# Editing a minibinder against a YdaT domain-containing protein

The binder covered a mostly helical, largely nonpolar surface and an adjoining loop on its target, a bacterial toxin YdaT domain-containing protein from Enterobacterales. All structures and changes in binding described here were computed, not measured.

Target sequence: MKINEIKLLAIELEEWAMKDGRKGGWKKIVPLITAHHYGDLLDSLADIVDPSEYARCLHNNTQIIQRAFRNDTPNYRGQAAALAPAIRAAMDAELAGQHDLHNLVAIANRECIEATSAVLTGKPVQVIRKETAEAIQALADLIPGVSIQFKHISPHAV

Starting binder, 94 residues: SYKLVKIIYELFMIFLEIVAKLIKKINKKRKKKGKKPLSDKEKIKIVKKFNKIFIKYIVKFIKQALSSDEDLEKLKKEFLEELLKEMEKEYKKL

Here is the predicted structure of the unmutated complex.
Amino acid sequence: MKINEIKLLAIELEEWAMKDGRKGGWKKIVPLITAHHYGDLLDSLADIVDPSEYARCLHNNTQIIQRAFRNDTPNYRGQAAALAPAIRAAMDAELAGQHDLHNLVAIANRECIEATSAVLTGKPVQVIRKETAEAIQALADLIPGVSIQFKHISPHAV
Amino acid sequence: SYKLVKIIYELFMIFLEIVAKLIKKINKKRKKKGKKPLSDKEKIKIVKKFNKIFIKYIVKFIKQALSSDEDLEKLKKEFLEELLKEMEKEYKKL
């Protein structure tokens, strides 16, 4: 990995960490980076149950990443090059999730418009029921990691 | 997660009721001015404007419900307050 590529990635990384304008941005992105790292530079965070141990490992991983990209020595450039694939993979995964969400929101908007319009223009009850079920499914699809078919949800529960 | 989906269903049904009441109010004003009621095409155009507001706030509600320990009924109340405020603002532009 070339030195100018490391410096460009460092700029992108700092911008990503500050995206929400807070110090806490590192606490958000370091676990994501750690999950994509397949070396021994970072301690795994996935299985730490103890809050004090988690905070310590998170802090240590944060320091390792920051030092690798904030310093310009052969050793730190080597560490930055080793961390770069994990950082790129975490950024790409977040961006892909944003595109998926935008698509799901667009589908939900369309389905809700169709259901609302069917009601207000006096469509037959079976059309209204179908469009409403599709709208609720599309809204439920906005919930991460949940896939619920409308037919599994009792209409009387509303 | 079942509870969250049930609340989303309730919020969408409340939104439908609000839009229906607003359309009825618009048609009442049109009748007083000697105008015909809104056509289906005009109703759909209005629905698109209000639906954009609903989607904005339902996405916010889902994110808050997933990221906090707050009571879902409190979040539901806050959603409805914000939704009604923004829908009234949009209604005044009509």

The binder's first helix lay against target residues including I136, L139, I143 and L120. Its second crossed the target's V105 to T121 stretch and reached P144 in the loop. Each design was made from the baseline, the best binder up to that point, and compared with it. Edits always refer to binder residues.

## 1. K6Y

As far as predicted binding went, K6Y was neutral. Neither lysine nor tyrosine at this first-helix position held a steady contact with the target, so the aromatic ring apparently had nothing to pack against. The baseline kept K6.

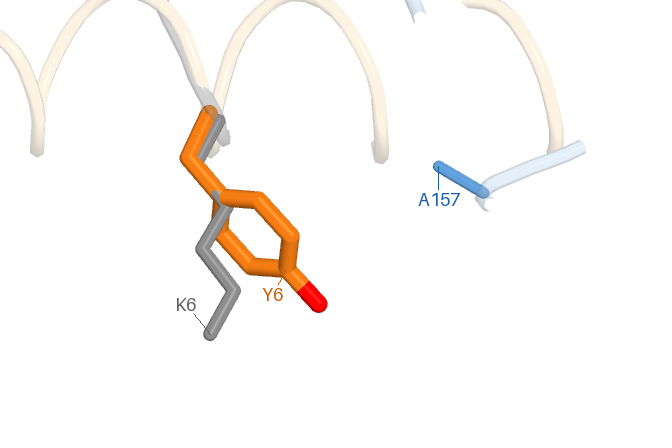
K6Y beside target A157, with the old side chain gray, the new one orange and target residues blue, as in all close-ups. Dashes in these pictures mark polar contacts in a single prediction; the description keeps to bonds found in a majority of the models.

## 2. I8V + A20I

With I8V + A20I, predicted affinity rose above the baseline's. Both edits lay in the first helix. The shorter V8 kept target L139 but gave up I143. Where A20 had only grazed target L120, I20 packed against both V119 and L120. Elsewhere, binder V5 gained V146, L16 gained V119, and V19 moved from L120 to T116.

Fuller coverage of the nonpolar V119 and L120 patch was a plausible cause, though neither edit was tested alone. Both entered the baseline.

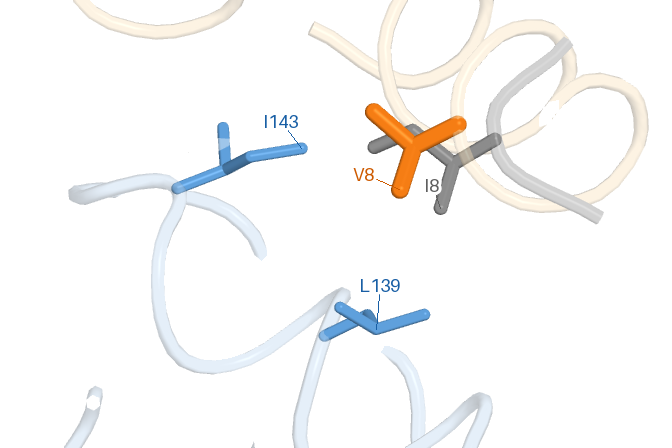
I8V with target L139 and I143.

## 3. I44L + I62V

Carrying I44L + I62V, the binder formed a weaker modelled interaction than the baseline. In the second helix, I44 had rested on target T121, whereas L44 merely brushed I113 and S117. V62, a carbon shorter than isoleucine, kept target I143 but lost L142. Either loss of packing could have been responsible, and both edits were dropped.

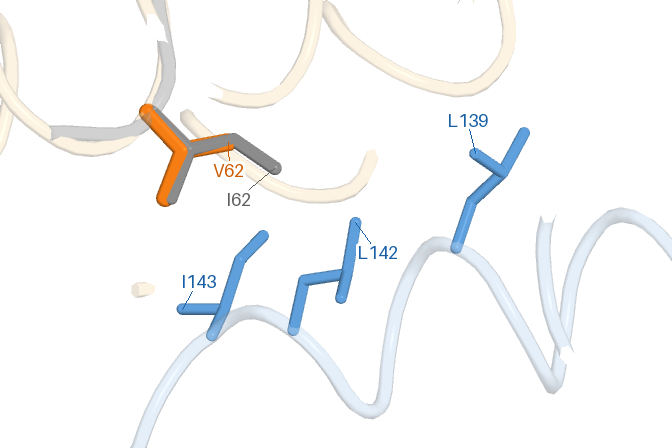
I62V with target L139, L142 and I143.

## 4. Y9S + K63G

In terms of predicted binding, Y9S + K63G was a large step backward. Y9, in the first helix, had packed against target I136 and V158, while the small, polar serine scarcely reached I136. Glycine removed K63's marginal contact with target L101. Binder Y2 also lost I148, and V19 lost T116.

Removing the ring probably cost packing, but glycine could also have loosened the second helix. The two effects were not separated, and neither edit was kept.

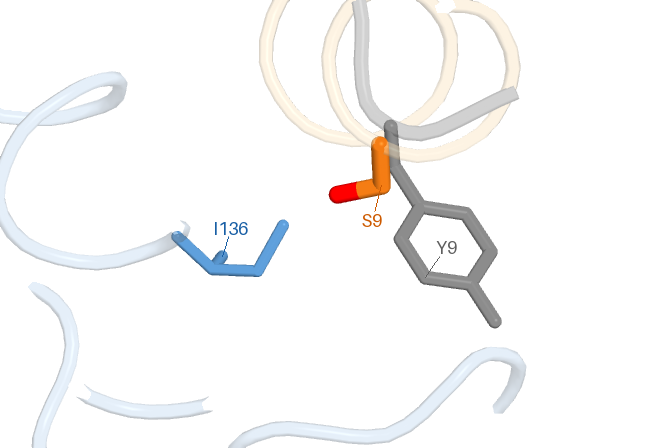
Y9S with target I136, the old binder laid onto the new pose.

## 5. M13L + K43R

For computed binding, M13L + K43R was detrimental. The first helix lost M13's faint contact with target T132. In the second, K43 had both hydrogen-bonded to the backbone of target L120 and packed against that residue, whereas arginine kept only the hydrogen bond. Binder V19 lost T116 too. Thinner packing may have explained the decline, though it could not be assigned to either edit. The baseline stood.

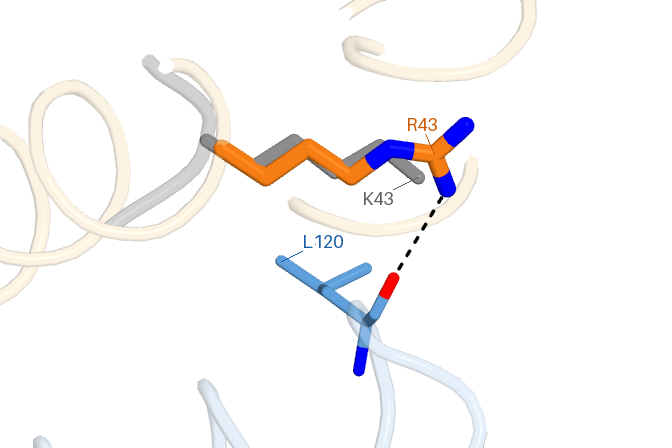
K43R with target L120.

## 6. L66Q

L66Q left the expected affinity about where it was. At this end of the second helix, glutamine packed against target P144 just as leucine had, suggesting that the loop contact did not require a fully nonpolar side chain. L66 stayed.

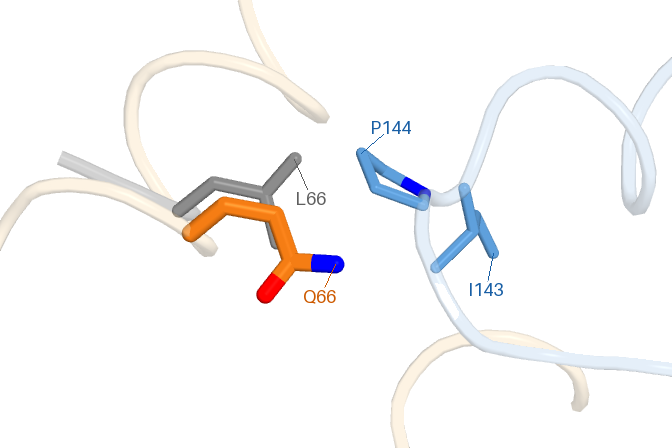
L66Q with target I143 and P144.

## 7. N51R

Carrying N51R, the binder was predicted to interact far more weakly than the baseline. N51, in the middle of the second helix, had hydrogen-bonded to target N109 and its backbone while packing against C112 and I113. The arginine variant could not be placed reliably, so its contacts were unknown. A long, charged side chain was probably too much for this close-fitting site, and the edit was discarded.

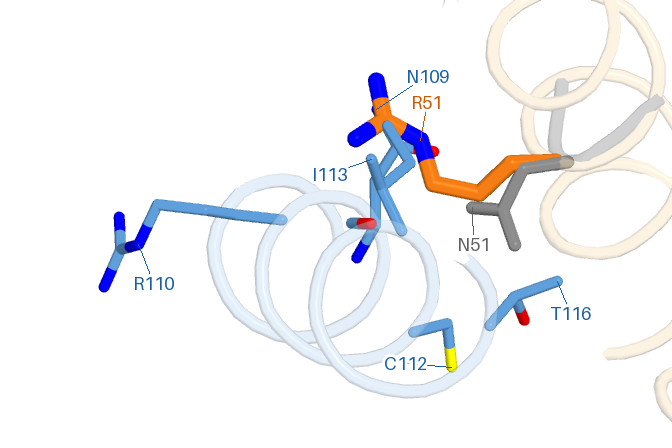
N51R laid onto the earlier design's pose, with target N109, R110, C112, I113 and T116.

## 8. F54K

F54K was a major setback for predicted binding. F54, a helical turn beyond N51, had packed against target L139. With lysine, no trustworthy arrangement of the complex emerged. Putting a charge where a ring had covered a leucine likely disrupted the hydrophobic interface, and perhaps the binder's own packing. F54 was retained.

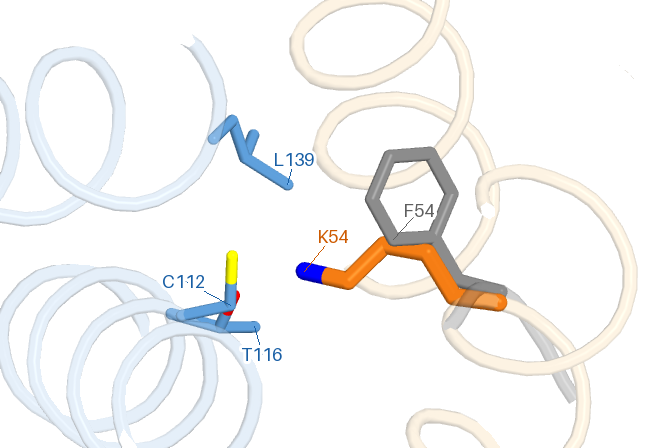
F54K laid onto the earlier design's pose, with target C112, T116 and L139.

## 9. L4V + K43R

As far as modelled binding went, L4V + K43R was detrimental. V4, near the start of the first helix, still met target I143. R43 again kept the backbone hydrogen bond to target L120 without the packing. Binder V19 shifted from T116 back to L120, and L16 lost V119.

K43R had now appeared in two designs predicted to be weaker, which cast suspicion on it without isolating it. Neither edit was carried forward.

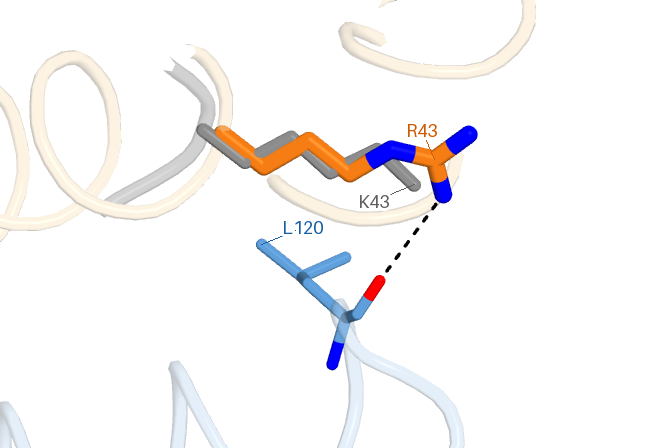
K43R with target L120.

## 10. F12L

F12L lowered the predicted affinity relative to the baseline. From the first helix, the F12 ring had bridged target C112 and A115 on one side and A135, I136 and L139 on the other. Leucine reached only I136 and L139, and binder L16 lost V119. Hydrophobicity alone seemed insufficient here without the ring's breadth, and F12 remained.

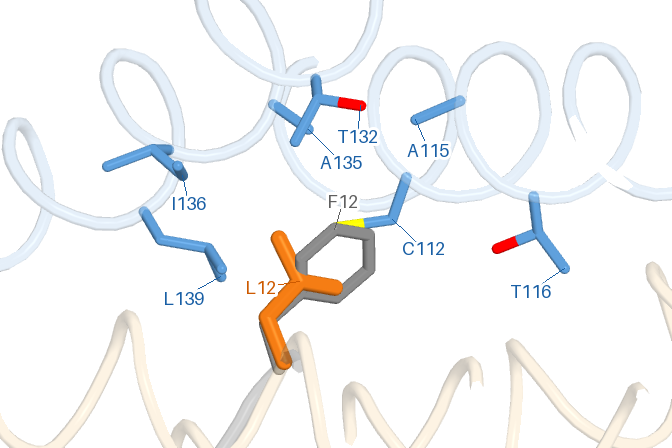
F12L with target C112, A115, T116, T132, A135, I136 and L139.

## 11. K52P

Carrying K52P, the binder roughly matched the baseline in computed binding. Lysine and proline both only skimmed target N109, although binder V5 lost I148 and V59 lost V105. Proline usually strains a helix, and the contacts did not explain why the second helix tolerated it. The edit was not adopted.

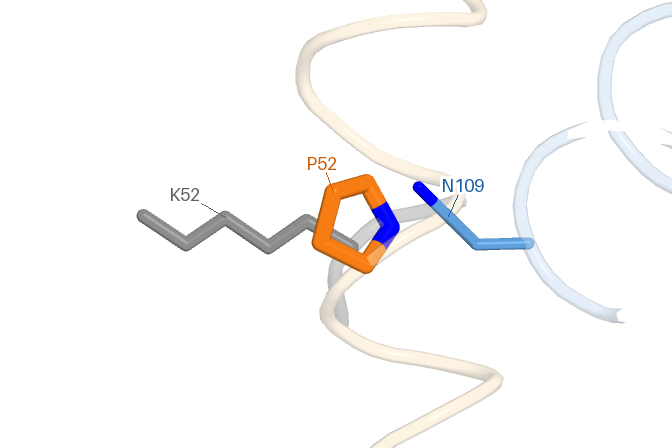
K52P with target N109.

## 12. D40N

In terms of predicted binding, D40N was neither a clear gain nor a loss. Near the start of the second helix, asparagine packed against target T121 as the similarly shaped aspartate had. The negative charge therefore appeared dispensable. The baseline kept D40.

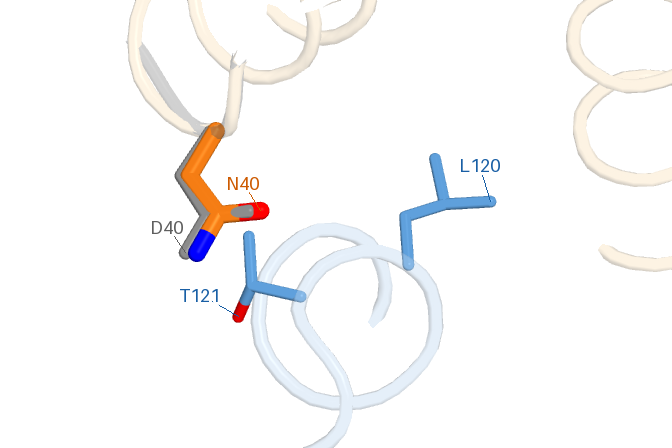
D40N with target L120 and T121.

## 13. D40I

For expected binding, D40I was detrimental. Isoleucine still touched target T121, but nearby binder K43 no longer packed against L120. Read alongside D40N, this suggested that the position suited a compact polar residue, and that a branched hydrophobic one disturbed its neighbor. The edit was dropped.

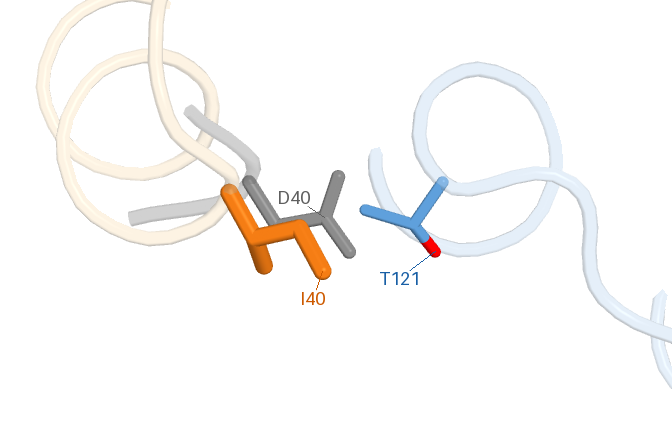
D40I with target T121.

## 14. N51V

N51V raised the predicted affinity above the baseline's. Valine gave up the hydrogen bonds to target N109, but packed against that residue as well as C112 and I113. Burying an amide means stripping away its water, a cost those bonds may not have repaid. A compact nonpolar group would avoid that cost, and a tight site was also consistent with the arginine result. N51V joined the baseline.

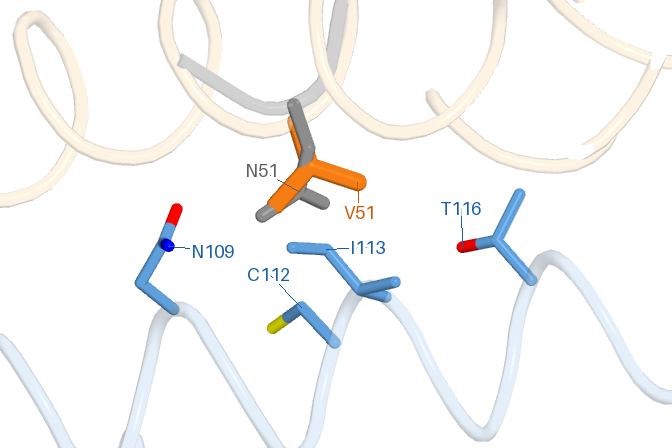
N51V with target N109, C112, I113 and T116.

## 15. L66Q

On the updated baseline, L66Q gave a modelled interaction of about the same strength. Glutamine again preserved the packing against target P144, although binder V5 lost I143. The position still seemed tolerant of polarity, and the baseline was unchanged.

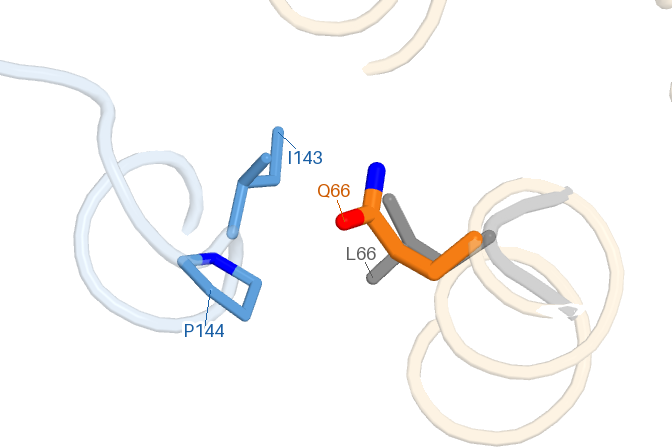
L66Q with target I143 and P144.

## 16. I55V + L66Q

In terms of predicted binding, I55V + L66Q was about level with the baseline. In the second helix, V55 kept isoleucine's contacts with target A108 and N109, and Q66 kept P144, while binder V47 lost L120. Since L66Q alone had been neutral, the extra carbon of I55 probably contributed little. Neither edit was kept.

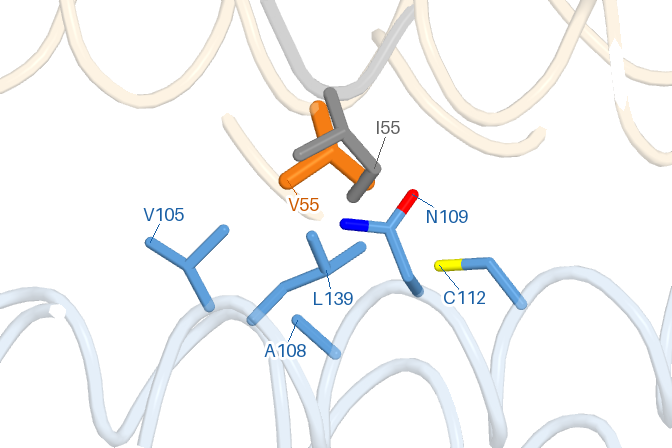
I55V with target V105, A108, N109, C112 and L139.

## What the target wants from a binder

The best binder was design 14, carrying I8V + A20I + N51V. It was predicted to bind far better than the start, with a confidently modelled interface.

Final sequence: SYKLVKIVYELFMIFLEIVIKLIKKINKKRKKKGKKPLSDKEKIKIVKKFVKIFIKYIVKFIKQALSSDEDLEKLKKEFLEELLKEMEKEYKKL

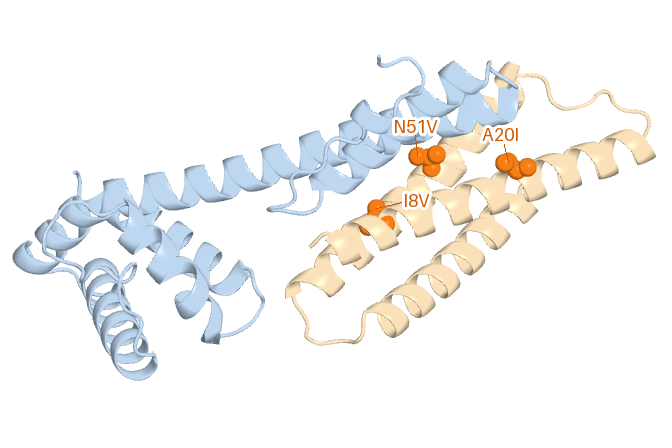
The final complex, with the target pale blue, the binder pale orange and side chains that differ from the start as orange spheres.

The predictions favored nonpolar packing with side chains sized to each site. In the center, that meant binder F12 spanning the target's C112 to L139 gap, F54 against L139, and a compact valine at 51 against N109, C112 and I113. Evidence from paired edits also supported a large ring at 9 over target I136, isoleucine at 20 over V119 and L120, and keeping I44, I62 and K43, the last with its backbone hydrogen bond to L120. Binder V5 covered target A140 and residues from I143 to F150, but was never edited.

Binder position 40 did best with aspartate or asparagine, while 6, 52, 55 and 66 tolerated the substitutions tried. The predictions argued against long charged side chains at 51 or 54, against shrinking F12 to leucine, and against isoleucine at 40.